Q: The target is a Knr4/Smi1-like domain-containing protein from Bacillus.

Target sequence: MQNIIIKKLEPVYGKDKKTVRTGTRVFGNIDKVNWMNVVNPPLSKEEIQVFEDEMETVFPEPYKYLLSLMNGSFLANLVRIAGQPKIGGLSDEEEYFQPFDLYSFQQLYASKKIPDSYFVFADSMDLGTIYAISEENRVLELHLRNKKVLRDLGTMEEWLDLLLEEAIRI

Starting minibinder: GVDELEELYVAARREVVEEQRRAGFPAPNENIMSRLYDAYVFLMNLIEESEDEDDEELVAEALRRLRETKAEAIEEVAEIAAAR

Predicted starting complex, target first:
């Protein structure tokens, strides 16, 4: 049974895919180790609870929704979405595909210019943007440098639809 | 200030991309590029969150640390290329 992320990507990329031993799905080979899309396996409800306990926080519902679909990802050769990396016992390939750590991600983007109520969870190196969930559960696109809101991208589902449409554009 | 750091980052990114191309990488290695980017972001925020964004010593230290990160990235490219 495939989730909505995999269901969208798999028909477009055909045989240009593989599954890593950890369950990570990759689509659109660029070179030996780089792929247009890297989709880590989802977390169960129990695994999400453990993650929240480790972070000593309660995640916003949109982020828990993401984790239930994928534990971090790199999509459309454009957006990094944070997750929970596994510790220890990994081969070099398995380590390479681990998601960017949510804690480290939030430390990287900690700023007085970003309201405390925003939950930063993704970025785009190429666009120079940060993505956060507002207290109203909207996905906001922030400018990397001045931290101003560039766009309200809607609900998490709406934002994922936009990303996936970009990801399947060849 | 941050403008100087950004100019250095853009130049460093270009240099690291070119070094990978010269070493035969078919595309930039995302982990190498991400580490360089993360260093730039950290240092940029350090300057902008300070009480004096024009503190010459803070900016000079940030520039030095970014140059070190660039050098580490280039060294990693060479190590990967040699292992092939």
């Amino acid at each position: 049974m495939q989730n909505i992320i995999i269901k969208k990507l798999e028909p477009v990329y055909g045989k240009d895919k593989k599954t890593v031993r950890t369950g990570t799905r990759v689509f659109g080979n660029i070179d030996k180790v780089n792929w247009m899309n890297v989709v880590n396996p989802p977390l169960s409800k129990e695994e999400i609870q453990v993650f929240e306990d480790e972070m000593e926080t309660v995640f916003p519902e949109p982020y828990k929704y993401l984790l239930s679909l994928m534990n971090g990802s790199f999509l459309a050769n454009l957006v990094r979405i944070a997750g929970q990396p596994k510790i220890g016992g990994l081969s070099d390939e398995e380590e390479y595909f681990q998601p960017f750590d949510l804690y480290s991600f939030q430390q990287l983007y900690a700023s007085k210019k970003i309201p405390d109520s925003y939950f930063v969870f993704a970025d785009s190196m190429d666009l120079g943007t940060i993505y956060a969930i507002s207290e109203e559960n909207r996905v906001l696109e922030l400018h990397l440098r001045n931290k101003k809101v560039l766009r309200d991208l809607g609900t998490m589902e709406e934002w994922l639809d936009l990303l996936l449409e970009e990801a399947i554009r060849i | 200030g941050v403008d100087e750091l950004e100019e250095l980052y853009v130049a460093a990114r270009r240099e690291v991309v070119e070094e990978q191309r010269r070493a035969g990488f078919p595309a930039p290695n995302e982990n190498i590029m991400s580490r360089l980017y993360d260093a730039y972001v950290f240092l940029m925020n350090l300057i902008e969150e300070s009480e004096d964004e024009d503190d010459e010593e803070l900016v000079a230290e940030a520039l030095r640390r970014l140059r070190e990160t660039k050098a580490e990235a280039i060294e990693e490219v060479a190590e990967i290329a040699a292992a092939r």

A: Every structure and binding effect here is a computer prediction rather than a measurement.

Q: The first step is V2->I + Y37->H. In the binder, V2 of helix 1 rests against target R145, and Y37 of helix 2 against target M125 and L144. Would the pair disrupt binding?

A: No, predicted binding looks undisturbed. I2 still meets R145, while H37 keeps the tyrosine's partners and hydrogen-bonds to target Y109. One ring can apparently stand in for another. The starting design remains the template, the best so far on which each step builds.

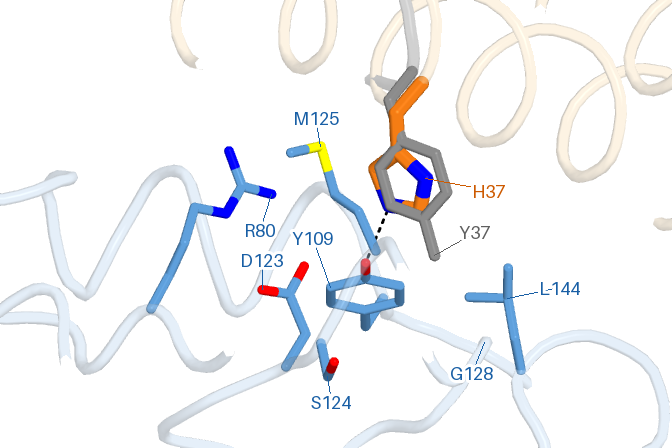
Y37->H near target Y109, M125 and L144, with the old side chain gray, the new one orange and target residues blue. Throughout, dashed lines are the polar contacts of just the one model drawn; the text follows the consensus of the predictions, so the two can differ.

Q: Binder Y9, in helix 1, has no lasting target contact. E49, in helix 2, touches and hydrogen-bonds to target S111 and K112. Does Y9->F + E49->V help or hurt?

A: It hurts in the prediction, and no reliable pose emerges. Valine cannot make glutamate's side-chain hydrogen bonds, which may matter, but Y9 also loses its hydroxyl, so neither substitution can be singled out.

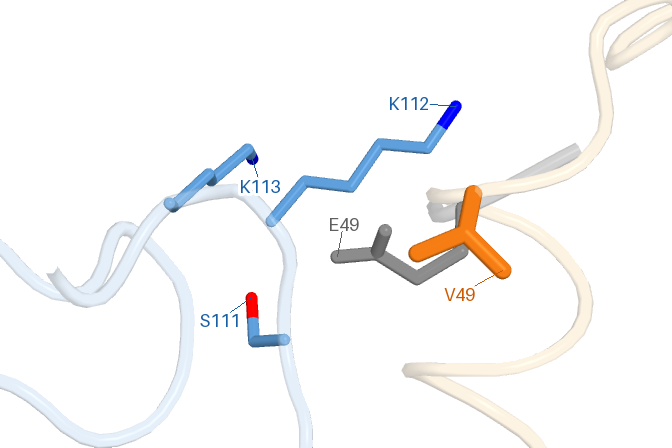
E49->V beside target S111, K112 and K113.

Q: Suppose someone swapped in V41->D + E48->G, both in helix 2. V41 nestles among target L108, Y109 and L144, and E48 forms salt bridges with target K113 and R145. Would that be an upgrade?

A: No, a large predicted downgrade, with the binder's placement left uncertain. Aspartate would put a charge in a hydrophobic patch, and glycine gives up the salt bridges. Either could contribute.

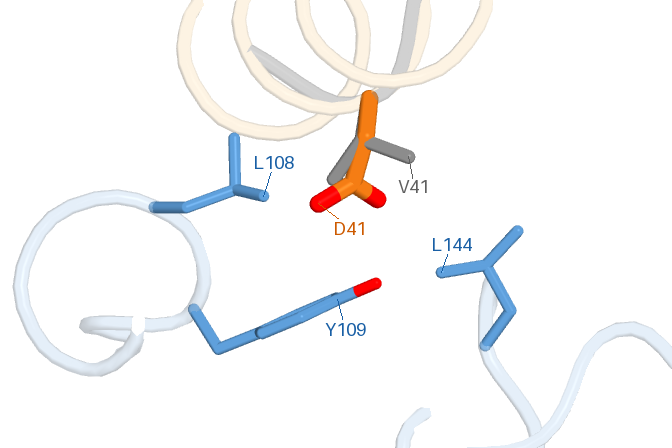
V41->D overlaid on the template's pose, with target L108, Y109 and L144.

Q: Binder N29, in the loop before helix 2, only grazes target V33, N34 and Y96. Tag the N29->L variant as better, worse or tie.

A: Tie, as computed. L29 settles against target N34, while binder E49 stops packing against target K112. The leucine fits without an evident net benefit and is not kept.

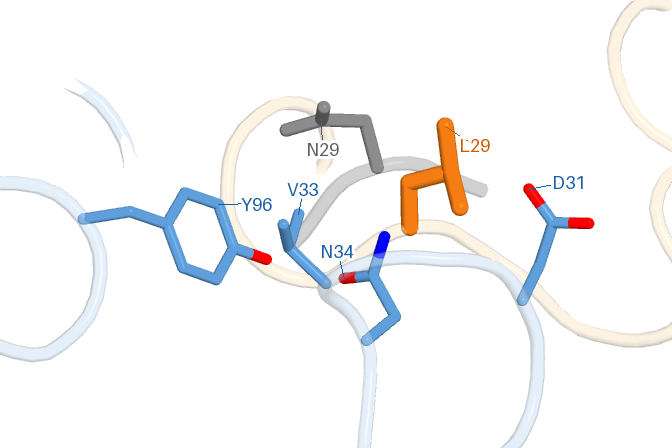
N29->L near target D31, V33, N34 and Y96.

Q: Binder V10, in helix 1, makes no consistent contact with the target. With V10->P, is binding tightened or loosened?

A: Seemingly neither, in the prediction. P10 also stays clear of the target. Proline usually strains a helix, but no penalty shows here, perhaps because this position contributes little to the current interface.

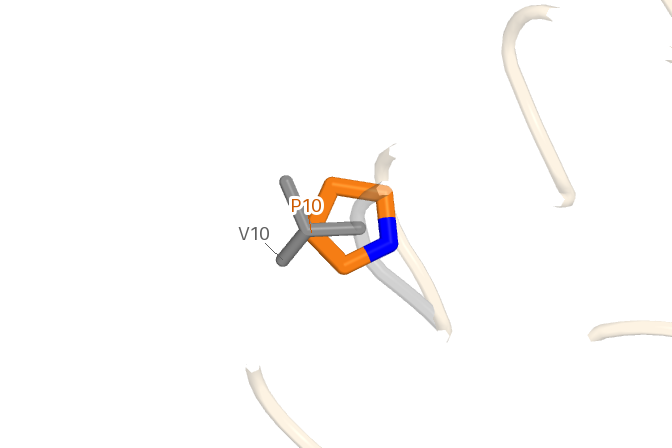
V10->P, with no target residue close enough to be drawn.

Q: Binder M44, in helix 2, lies against target L144 and R145. Would M44->K disrupt binding?

A: Yes, predicted binding is severely disrupted, and there is no trustworthy pose. Lysine is long and flexible like methionine, but its positive charge would sit beside a leucine and an arginine. That likely means both poorer hydrophobic packing and repulsion.

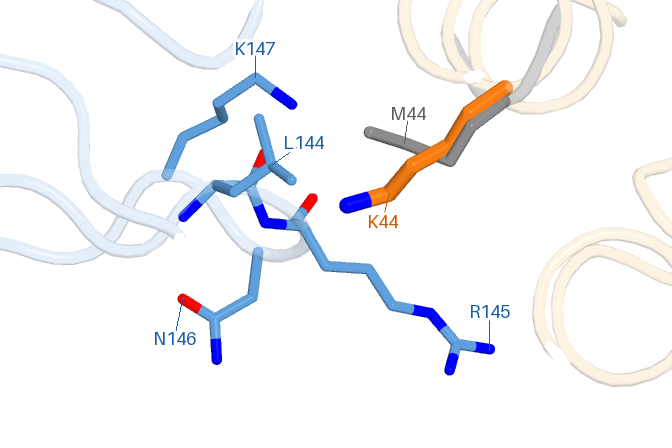
M44->K overlaid on the template's pose, with target L144, R145 and K147.

Q: Back to binder Y37, which covers target M125 and L144. Does Y37->S help or hurt?

A: It is predicted to hurt, leaving the docking uncertain. Serine is probably too short to span those hydrophobic side chains. Histidine, also polar, was tolerated, so the missing ring is a likelier cause than polarity.

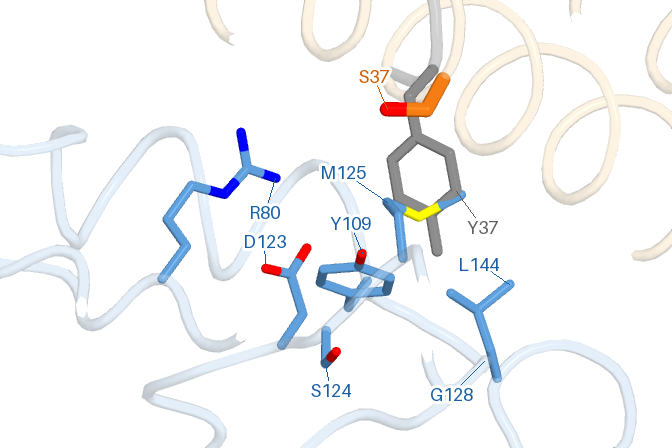
Y37->S near target Y109, M125 and L144.

Q: Suppose someone swapped in N29->D + Y37->G, replacing the loop residue that brushes target V33, N34 and Y96 and the ring over target M125 and L144. Would that be an upgrade?

A: No, the prediction is a steep downgrade, without a dependable pose. Glycine removes the ring and tends to destabilize helices, consistent with the serine result. However, D29 adds a negative charge near target D31 and may share responsibility.

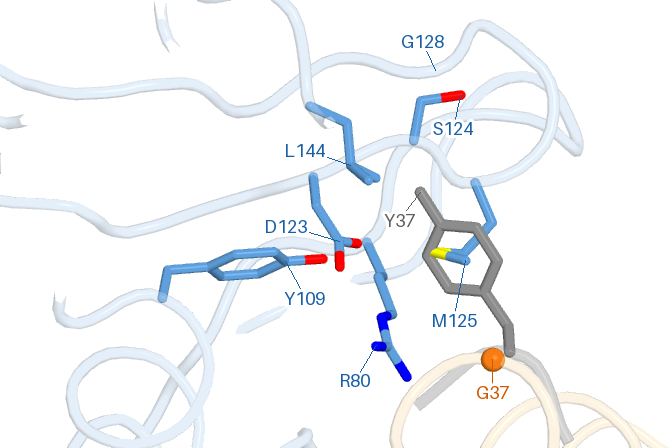
Y37->G near target Y109, M125 and L144.

Q: Binder E30, at the start of helix 2, leans on target F74. Tag the E30->P variant as better, worse or tie.

A: Better, by a wide predicted margin, and it becomes the template. P30 keeps F74 and also packs against target I30 and N34. Binder P28 and R13 gain hydrogen bonds to target N77 and the D126 backbone, respectively, though some contacts elsewhere disappear. Proline suits a helix's first turn, so it plausibly steadies this corner while offering F74 a compact, uncharged ring.

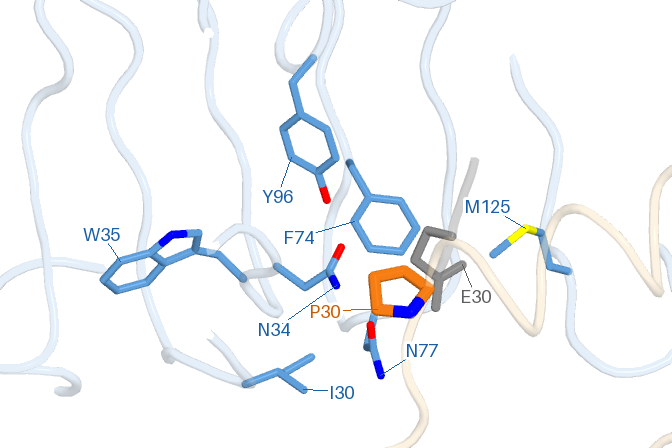
E30->P among target I30, N34, F74 and N77.

Q: In this template, binder E48 only skims target R145 and K147. With E48->G, is binding tightened or loosened?

A: Neither, going by the prediction. G48 makes no lasting contact, binder Y37 and M44 slip off target L144, and binder Y9 picks up target L127. E48 seems dispensable here. That casts suspicion on V41->D in the earlier pair, although E48 had salt bridges to lose in that template.

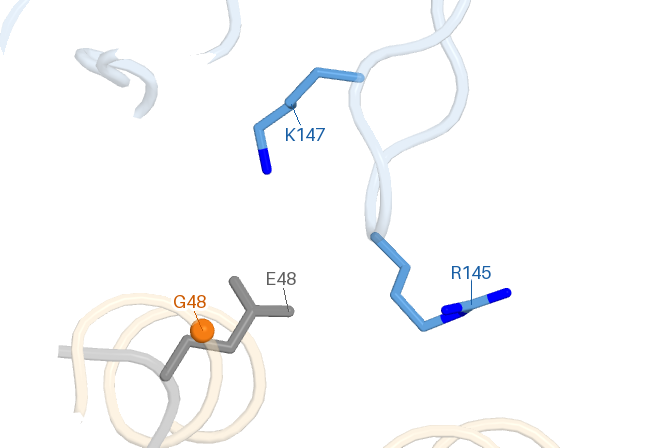
E48->G beside target R145 and K147.

Q: Binder D3, in helix 1, forms a salt bridge with target R145, and binder N29 now hydrogen-bonds to target D31. Would D3->E + N29->L disrupt binding?

A: No, it enhances predicted binding, and both substitutions join the template. The longer E3 keeps the salt bridge and also lies along R145. L29 exchanges the hydrogen bond for packing on target I30, D31 and N34, while binder N31 gains a backbone hydrogen bond to target N34. Leucine alone was neutral before P30 arrived, so the gain could come from E3, from leucine's new surroundings or from both.

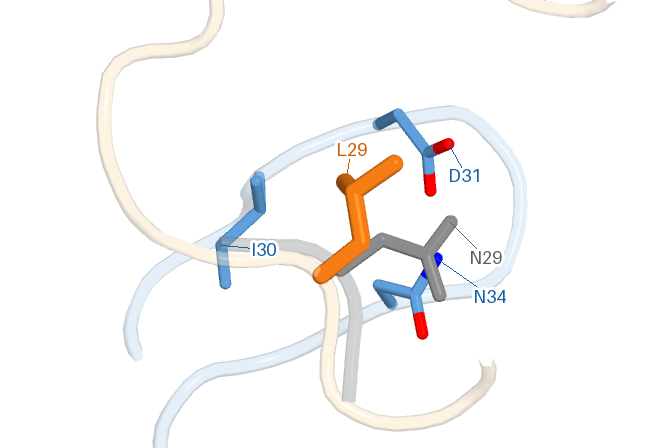
N29->L against target I30, D31 and N34.

Q: Binder M44 still rests on target L144 and R145. Does M44->L help or hurt?

A: Neither, as modelled, so methionine stays. L44 touches the same residues. Set beside the lysine result, this suggests the site needs an uncharged, hydrophobic side chain more than methionine's exact shape.

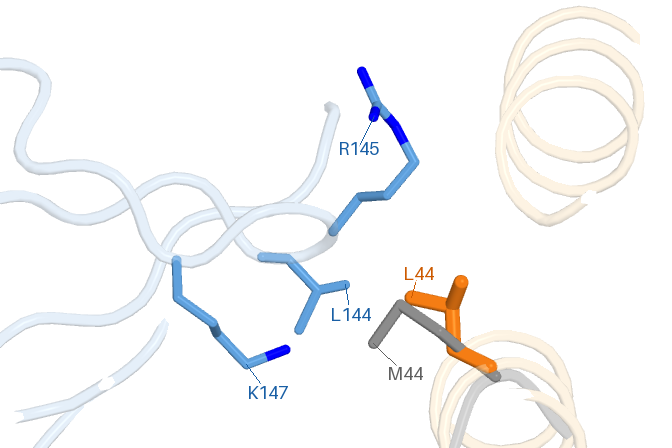
M44->L beside target L144, R145 and K147.

Q: Suppose someone swapped in L29->R + M44->L. Binder L29 contacts target I30, D31 and N34, and M44 contacts target L144 and R145. Would that be an upgrade?

A: No, more of a wash in the prediction, and the template stands. L44 preserves methionine's contacts. R29 still touches D31 and N34 and adds a salt bridge with D31, but both it and binder P30 lose target I30. The charge pairing may just offset the lost packing.

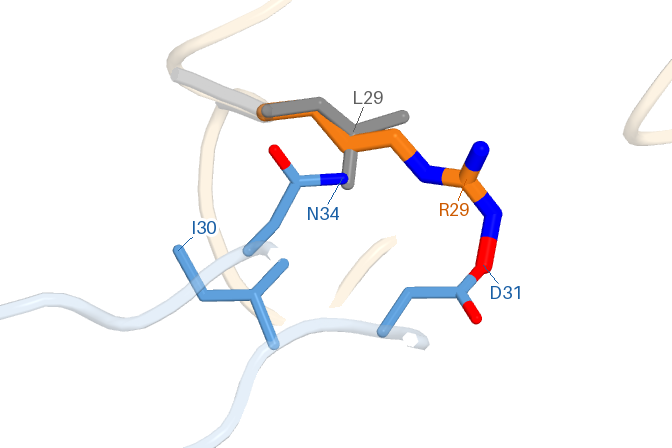
L29->R near target I30, D31 and N34.

Q: Binder P30 tucks against target I30, N34 and F74. Tag the P30->I variant as better, worse or tie.

A: Worse, and by a lot in the prediction. The isoleucine still meets F74, reaches target Y96 and makes a backbone hydrogen bond to target N34, but the binder shifts. Its E3 and E6 lose their packing on target R145, and its Y9 loses a hydrogen bond to the target M125 backbone. Since both glutamate and isoleucine trail proline, the advantage probably lies in proline's shape and backbone constraint, beyond simple hydrophobicity.

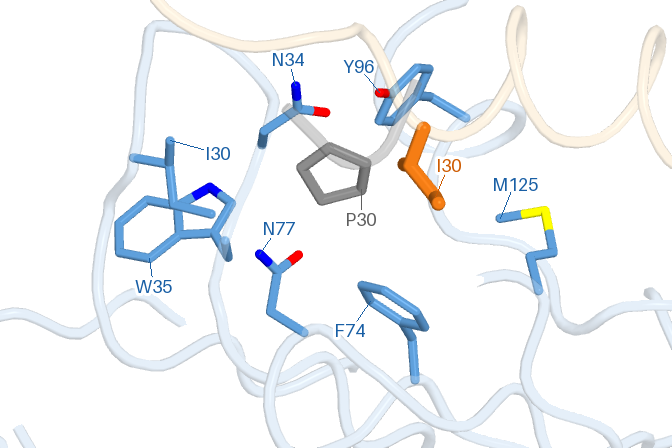
P30->I among target I30, N34, F74 and Y96.

Q: Binder L29 lies across target I30, D31 and N34. With L29->I, is binding tightened or loosened?

A: Seemingly neither, as computed, so leucine stays. The isoleucine touches only target N34. Dropping the other contacts has no clear cost, suggesting that this loop position is forgiving.

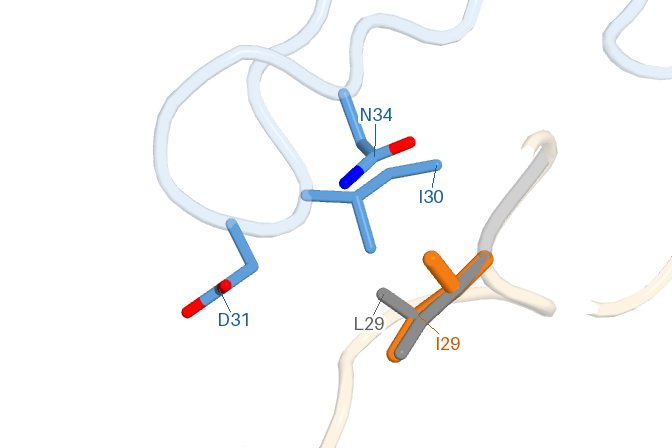
L29->I near target I30, D31 and N34.

Q: Which design comes out best overall?

A: The one carrying D3->E + N29->L + E30->P. It is predicted to bind far better than the start, with a confidently modelled interface.

Final sequence: GVEELEELYVAARREVVEEQRRAGFPAPLPNIMSRLYDAYVFLMNLIEESEDEDDEELVAEALRRLRETKAEAIEEVAEIAAAR

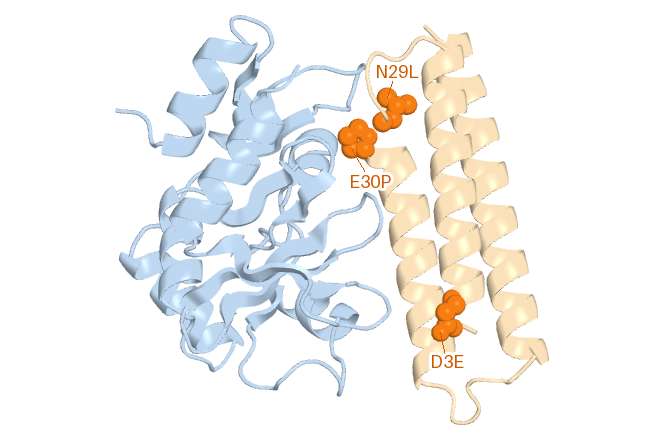
The final complex, target pale blue and binder pale orange, with side chains that differ from the start as orange spheres.

Q: What does this target want from a binder?

A: The predictions favor proline at binder position 30, against target I30, N34 and F74. Further along helix 2, they favor a ring at 37 over target M125 and L144, valine at 41 among target L108, Y109 and L144, and methionine or leucine at 44 beside target L144 and R145.

Polar contacts surround that hydrophobic strip in the final model. Binder E3 and E6 pair with target R145, binder D38 with target R80, and binder R13 with target D126, while binder Y9 hydrogen-bonds to the target backbone at M125 and D126. None of these was tested alone. With P30 in place, position 29 accepts leucine, isoleucine or arginine, and E48 appears optional.

The predictions argue against small residues at 37, lysine at 44 and giving up P30. They also caution against aspartate at 41 and the Y9->F + E49->V pair, though that evidence comes only from combined substitutions.